An arginine juts from a helix of the target, with a phenylalanine beside it and a lysine one turn away, mixing positive charge with greasy surface. The target is an ArnR1-like winged helix-turn-helix domain-containing protein from a Candidatus Bathyarchaeota archaeon, and the binder is a nanobody. All structures and effects on binding described here come from computational prediction, not from experiment.

Target sequence: MKRRRVDLNFAKIVLAELERYGPLGRTQLEKRALIKDGSRATRARFDGILQFLKEHGYVEKASAERRAPYRITGKGRRFLEAL

Starting nanobody: QVQLVESGGGLVQAGDSLTLSCAASGRISGILPMGWFRQHPGKEREFVASIFRRDSATYYADSVKGRFTISRDDVKNMVYLQMNSLKPEDTAVYYCAALKIVRSGGSRTLDVYWGQGTQVTVSS

Co-folded model of the target and the binder:
Amino acid sequence: MKRRRVDLNFAKIVLAELERYGPLGRTQLEKRALIKDGSRATRARFDGILQFLKEHGYVEKASAERRAPYRITGKGRRFLEAL
Amino acid sequence: QVQLVESGGGLVQAGDSLTLSCAASGRISGILPMGWFRQHPGKEREFVASIFRRDSATYYADSVKGRFTISRDDVKNMVYLQMNSLKPEDTAVYYCAALKIVRSGGSRTLDVYWGQGTQVTVSS
Repeated sequence: MKRRRVDLNFAKIVLAELERYGPLGRTQLEKRALIKDGSRATRARFDGILQFLKEHGYVEKASAERRAPYRITGKGRRFLEAL
Repeated sequence: QVQLVESGGGLVQAGDSLTLSCAASGRISGILPMGWFRQHPGKEREFVASIFRRDSATYYADSVKGRFTISRDDVKNMVYLQMNSLKPEDTAVYYCAALKIVRSGGSRTLDVYWGQGTQVTVSS
């Protein structure tokens, strides 16, 4: 079966920003994470990481509102601790 | 590489129970959590339940809390999903997943392995 490769260091940065400064809107989270990564990360890499984190239950919208900011979940905190 | 094989799916009535099983084989060292995801027709996969290998901490999607229980047998490298009080909205293809940390090129990557899926259909 196909496997998906995820940049763990970038995923860790995104989770850490939300753990420390969350909840954060998408644009602010993206900006913070790209700056901290220090690589030539693109918007597409951020979109992929955010989708991965949401899909796996590490990150969620803070409310039901369409533009609600993101926050780290309990599962996300446990995952971050293991990193 | 890691291989995952799901079993236990089927057609049941609302209110019934099913147990899904996932056998993991191959290079399984470095796996952090294992878990279950499901995919409704025309939708993206969604998280259902996960269990962390080291401390057996469990996490559930809100839609299944209180009805589903994830467990593991580390000797057999098996993960189980006990599904009780099944509802028609639980109808989906259920996938086992394993997340493994791999060091590559001075950074760490997370390899996500998927099984082939097992169909669960809950009729009203």

Numbering is sequential along each chain, not by an antibody scheme. That arginine, target Arg78, faces the binder's CDR2, while CDR3 runs along the target's N-terminal segment. Each variant is made from the best design so far, called the parent.

What happens when the binder takes Leu32→Lys/Thr109→Gln/Asp111→Trp/Val112→His? The set is predicted to diminish binding and is dropped. No reliable pose emerges, but the parent suggests causes: Asp111 forms salt bridges with target Arg3 and Arg5, which tryptophan cannot, and lysine puts charge where Leu32 meets nonpolar surface.

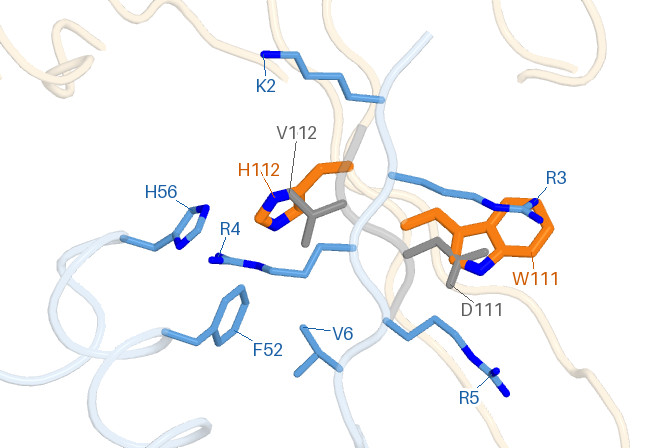
Val112→His and Asp111→Trp, with old side chains gray and new ones orange, beside target residues in blue, including Arg3, Arg5 and His56. These views use one predicted model apiece and draw its polar contacts as dashes; the discussion ignores those that don't recur across predictions.

How does Tyr59→Ile/Leu99→Trp fare? It is expected to hurt, so the parent stays. Tyr59 lies against target Gly74, Lys75 and Arg78, and Leu99 against target Tyr58. The variant's placement is uncertain; isoleucine may cover too little of the helix, or tryptophan may be too large.

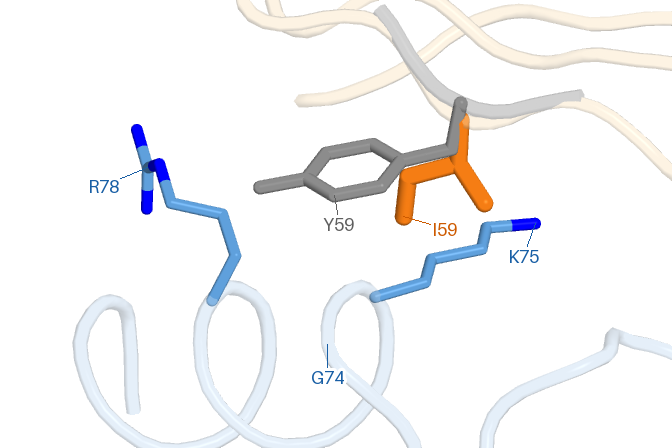
Tyr59→Ile, laid onto the parent's pose, with target Gly74, Lys75 and Arg78.

What of Leu32→Val/Phe52→Pro/Ala57→Gly/Ser107→Ala? Predicted binding diminishes, and the variant, which cannot be placed with confidence, is discarded. In the parent, binder Leu32 and Phe52 both rest on target Phe79, so shrinking them plausibly uncovers that patch.

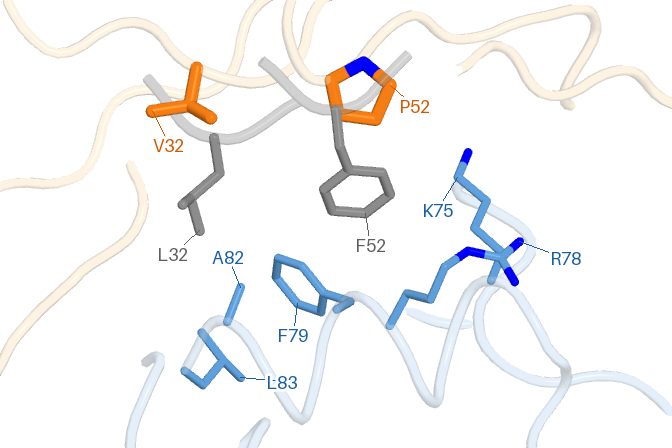
Phe52→Pro and Leu32→Val near target Arg78, Phe79 and Ala82.

What does Leu110→Ala do? It is predicted to boost binding greatly and becomes the parent. Leucine touched target Leu8, Phe52 and Phe79; alanine keeps only the Leu8 contact and the backbone hydrogen bond to target Val6. Meanwhile, binder Leu99 moves from target Tyr58 to Phe79. The smaller side chain may let CDR3 settle more comfortably into this hydrophobic patch.

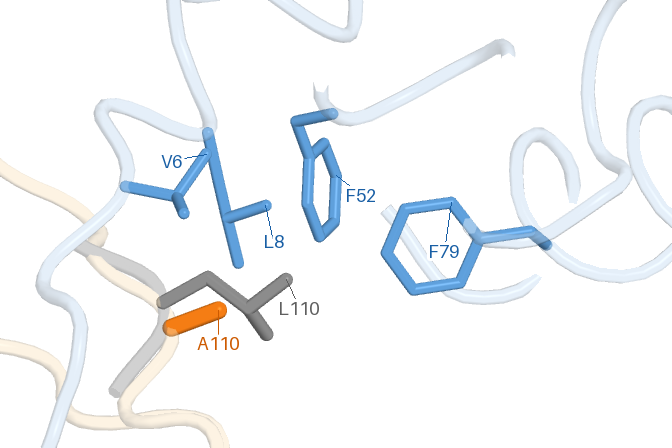
Leu110→Ala among target Val6, Leu8, Phe52 and Phe79.

Does Arg54→Ser/Thr109→Ser change anything? The pair is expected to help and is carried forward. Arg54 only grazed target Arg78, whereas Ser54 hydrogen-bonds to it, probably replacing repulsion with attraction. Position 109 still lies on target Arg5. Binder Arg108 gains backbone bonding to target Asn9, while binder Leu32 leaves target Ala82. Neither substitution can be credited alone.

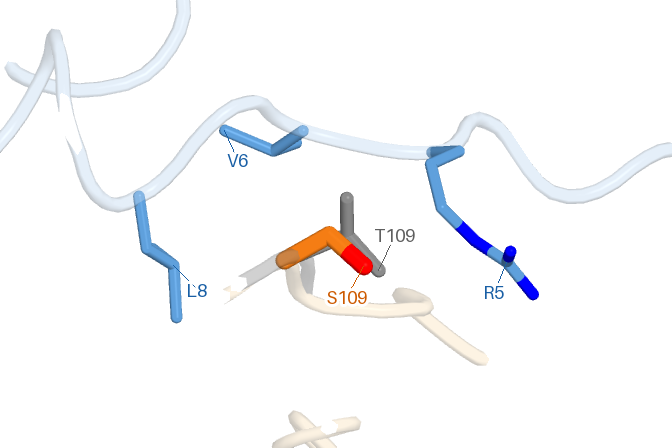
Thr109→Ser beside target Arg5, Val6 and Leu8.

What follows from Ser107→Tyr/Arg108→Trp? Binding is predicted to diminish sharply, and the parent stands. Tyr107 reaches target Asn9 and Arg40, but Trp108 gives up arginine's packing on target Leu8 and Leu83 and some backbone bonding. Binder Ser54 also loses target Arg78, suggesting that the bulky rings shift more than their own loop.

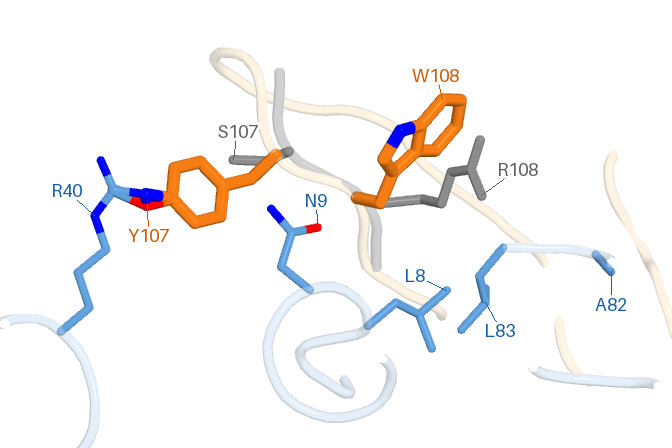
Arg108→Trp and Ser107→Tyr with target Leu8, Asn9, Arg40 and Leu83.

How is Ala110→Ser received? It is expected to hurt badly and is not kept. Without a dependable pose, the explanation rests on the parent, where alanine's methyl group sits against target Leu8. A hydroxyl there would probably shed water without finding a hydrogen-bond partner, so smallness alone seems insufficient.

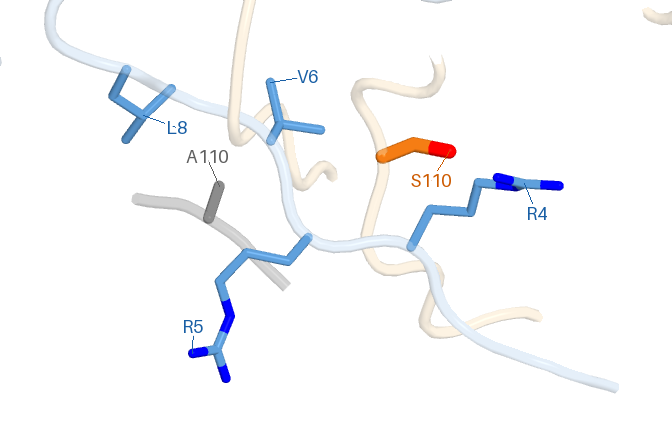
Ala110→Ser, laid onto the parent's pose, near target Arg4, Arg5, Val6 and Leu8.

What comes of Pro33→Val/Val102→Ile/Ser104→Arg/Arg108→Ile? Together they are predicted to boost binding, giving a new parent. Ile108 loses target Leu83 but preserves the packing on Leu8 and backbone bonds to Leu8 and Asn9. Ile102 now meets target Arg5, and binder Arg103 bonds to the backbone of target Ala82. Position 33 remains marginal, and Arg104 sits near the like-charged target Arg5, so the gain need not come from every substitution.

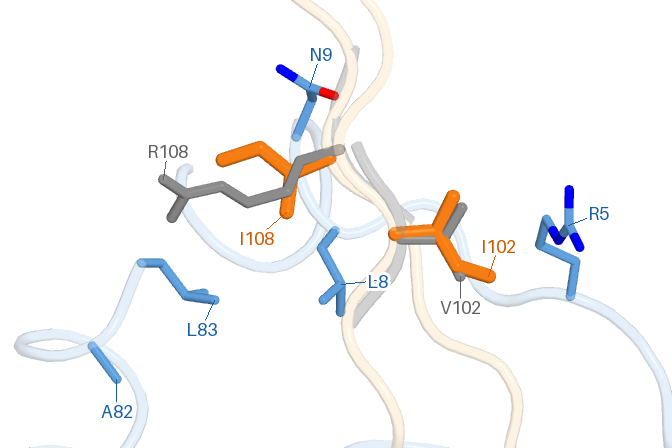
Arg108→Ile and Val102→Ile with target Arg5, Leu8, Asn9 and Leu83.

Where does Leu32→Arg/Ser50→Leu lead? It is expected to hurt considerably and is set aside. Leu32 covered target Phe79 and Ala82, while arginine merely brushes Ala82. Position 50 contacts target Lys75 either way, which makes the lost nonpolar packing at 32 the likelier cause.

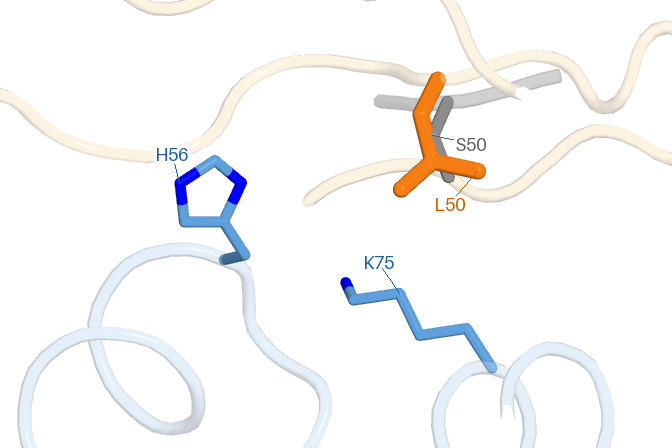
Ser50→Leu beside target His56 and Lys75.

What is the effect of Tyr59→Glu/Ala110→Ile? Predicted binding diminishes steeply, leaving the parent in place. The modelled complex is too uncertain to read. Glutamate might seem suited to target Lys75 and Arg78, but it removes the ring that lay against them, and isoleucine restores bulk where trimming had helped.

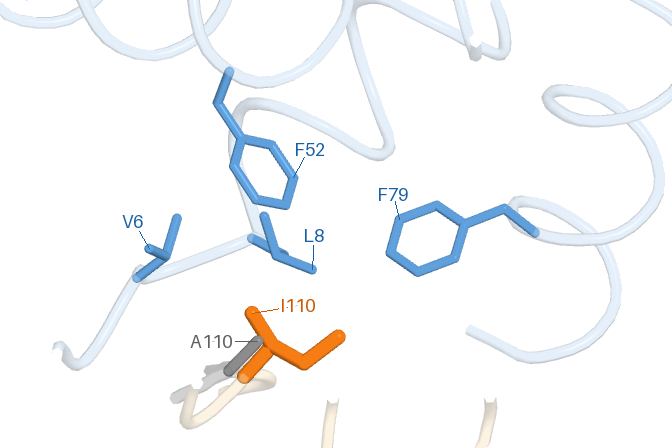
Ala110→Ile among target Val6, Leu8, Phe52 and Phe79.

How does the binder respond to Phe52→Val/Ile108→Phe? This variant is expected to hurt greatly and is abandoned. Binder Phe52 spanned target Lys75, Arg78 and Phe79; valine holds none of them, and binder Leu32 also loses its hold on that helix. Phe108 adds packing on target Leu83 but loses its backbone pairing with Asn9.

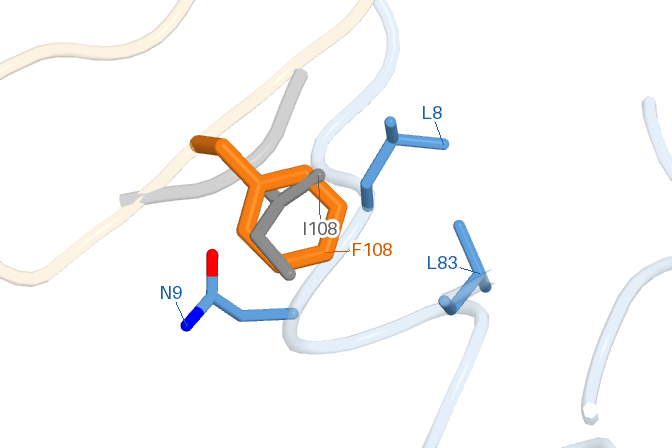
Ile108→Phe with target Leu8, Asn9 and Leu83.

Does Ser109→Phe make a difference? Predicted binding is essentially unchanged, so serine stays. Either side chain lies against target Arg5, as threonine did, suggesting a tolerant position. Binder Ile102 loses that arginine and Ile108 its backbone pairing with target Asn9, perhaps offsetting any benefit from the ring.

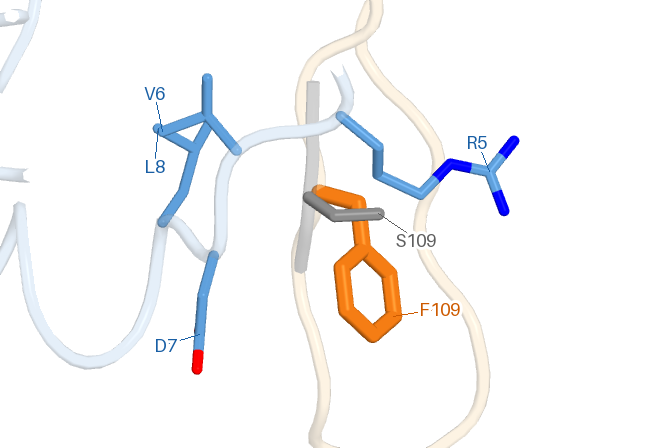
Ser109→Phe along target Arg5, Val6, Asp7 and Leu8.

What about Ala57→Val/Ile101→Val? It is expected neither to help nor to hurt, and the parent is retained. Position 57 gives up a faint contact with target Arg78, while Val101 sits more firmly on target Leu8. Both positions appear peripheral in this parent.

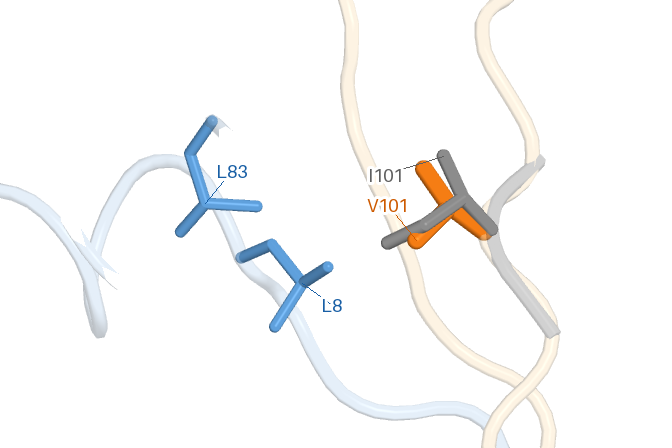
Ile101→Val near target Leu8 and Leu83.

What does the binder's Phe52→Ser do on its own? It is predicted to diminish binding severely and is rejected. Serine makes no lasting contact where the ring covered target Lys75, Arg78 and Phe79. Binder Phe47 also loses target His56 and Gly57, and binder Ser50 loses target Lys75, so the ring seems to seat the neighbouring framework too.

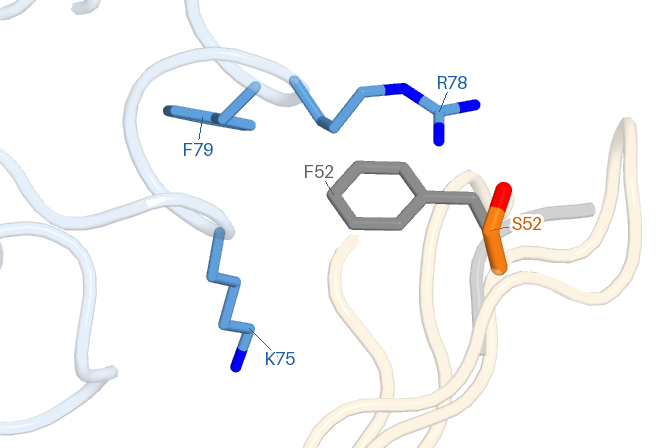
Phe52→Ser facing target Lys75, Arg78 and Phe79.

How does Leu32→Ser/Leu99→Phe turn out? The pair is expected to hurt substantially and is not adopted. Ser32 lets go of target Phe79 and Ala82, while position 99 trades target Phe52 and Phe79 for His56. Target Phe79 thus loses both leucines, and new contacts around the end of CDR3 apparently cannot compensate.

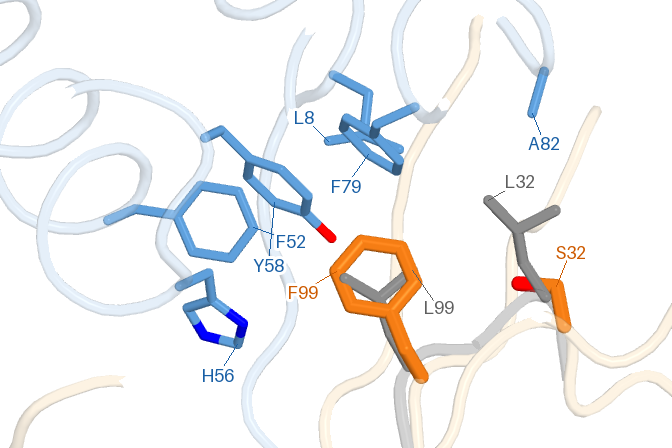
Leu99→Phe and Leu32→Ser with target Phe52, His56, Phe79 and Ala82.

What results from Phe52→Tyr/Ile102→Val/Arg103→Ser/Tyr113→Glu? Binding is predicted to diminish greatly, so the parent holds. Glu113 gains a salt bridge to target Arg3, but Tyr52 retains only target Arg78, and positions 102 and 103 disengage. The added hydroxyl may displace the ring at 52, though this variant does not isolate it.

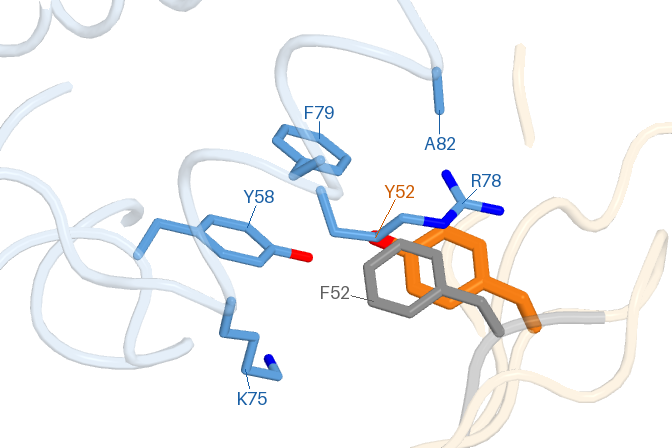
Phe52→Tyr near target Lys75, Arg78 and Phe79.

What does Tyr59→Phe/Leu99→Arg/Asp111→Glu/Val112→Leu bring? It is expected to hurt severely and is left behind. No trustworthy pose is available. Arg99 is the natural suspect, placing charge where leucine met target Phe52 and Phe79, but the more conservative substitutions could also contribute.

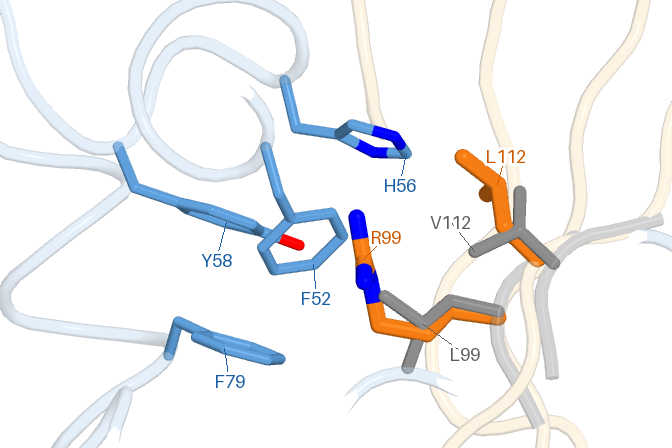
Leu99→Arg and Val112→Leu, laid onto the parent's pose, with target Phe52, His56, Tyr58 and Phe79.

The best design overall carries Pro33→Val/Arg54→Ser/Val102→Ile/Ser104→Arg/Arg108→Ile/Thr109→Ser/Leu110→Ala. It is predicted to bind far better than the start, with a confidently modelled interface.

Its sequence: QVQLVESGGGLVQAGDSLTLSCAASGRISGILVMGWFRQHPGKEREFVASIFRSDSATYYADSVKGRFTISRDDVKNMVYLQMNSLKPEDTAVYYCAALKIIRRGGSISADVYWGQGTQVTVSS

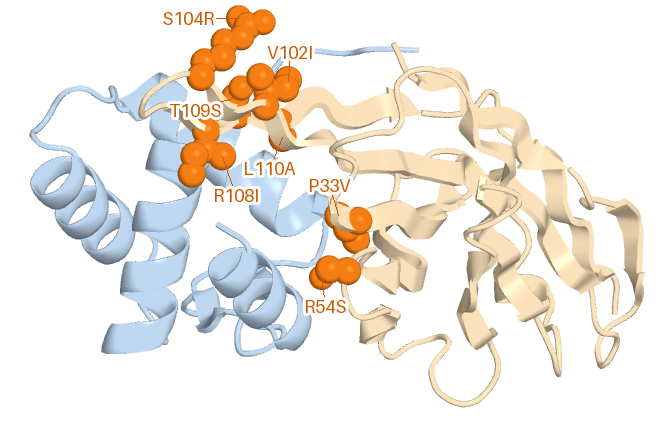
The whole final complex, with the target pale blue, the binder pale orange and side chains that differ from the start as orange spheres.

The predictions favor a binder that covers the target's Lys75, Arg78 and Phe79 with well-fitted nonpolar side chains. Phenylalanine at binder position 52 has the clearest support. Leu32, Leu99 and Tyr59 also appear important, although they were changed only in combinations. Target Arg78 is met by binder Asp55 and a small polar residue at 54, while framework Phe37 and Phe47 cover target His56.

Along the target's N-terminal segment, the predictions favor CDR3 backbone pairing with Val6, Leu8 and Asn9. Binder position 110 does best with small, nonpolar alanine, isoleucine suits 108, Asp111 pairs with target Arg5, and 109 tolerates variety. They disfavor bulk or a hydroxyl at 110 and loss of the ring at 52. On evidence from combined substitutions, they also disfavor aromatic residues at 108, charged or polar ones at 32, and charge or extra bulk at 99.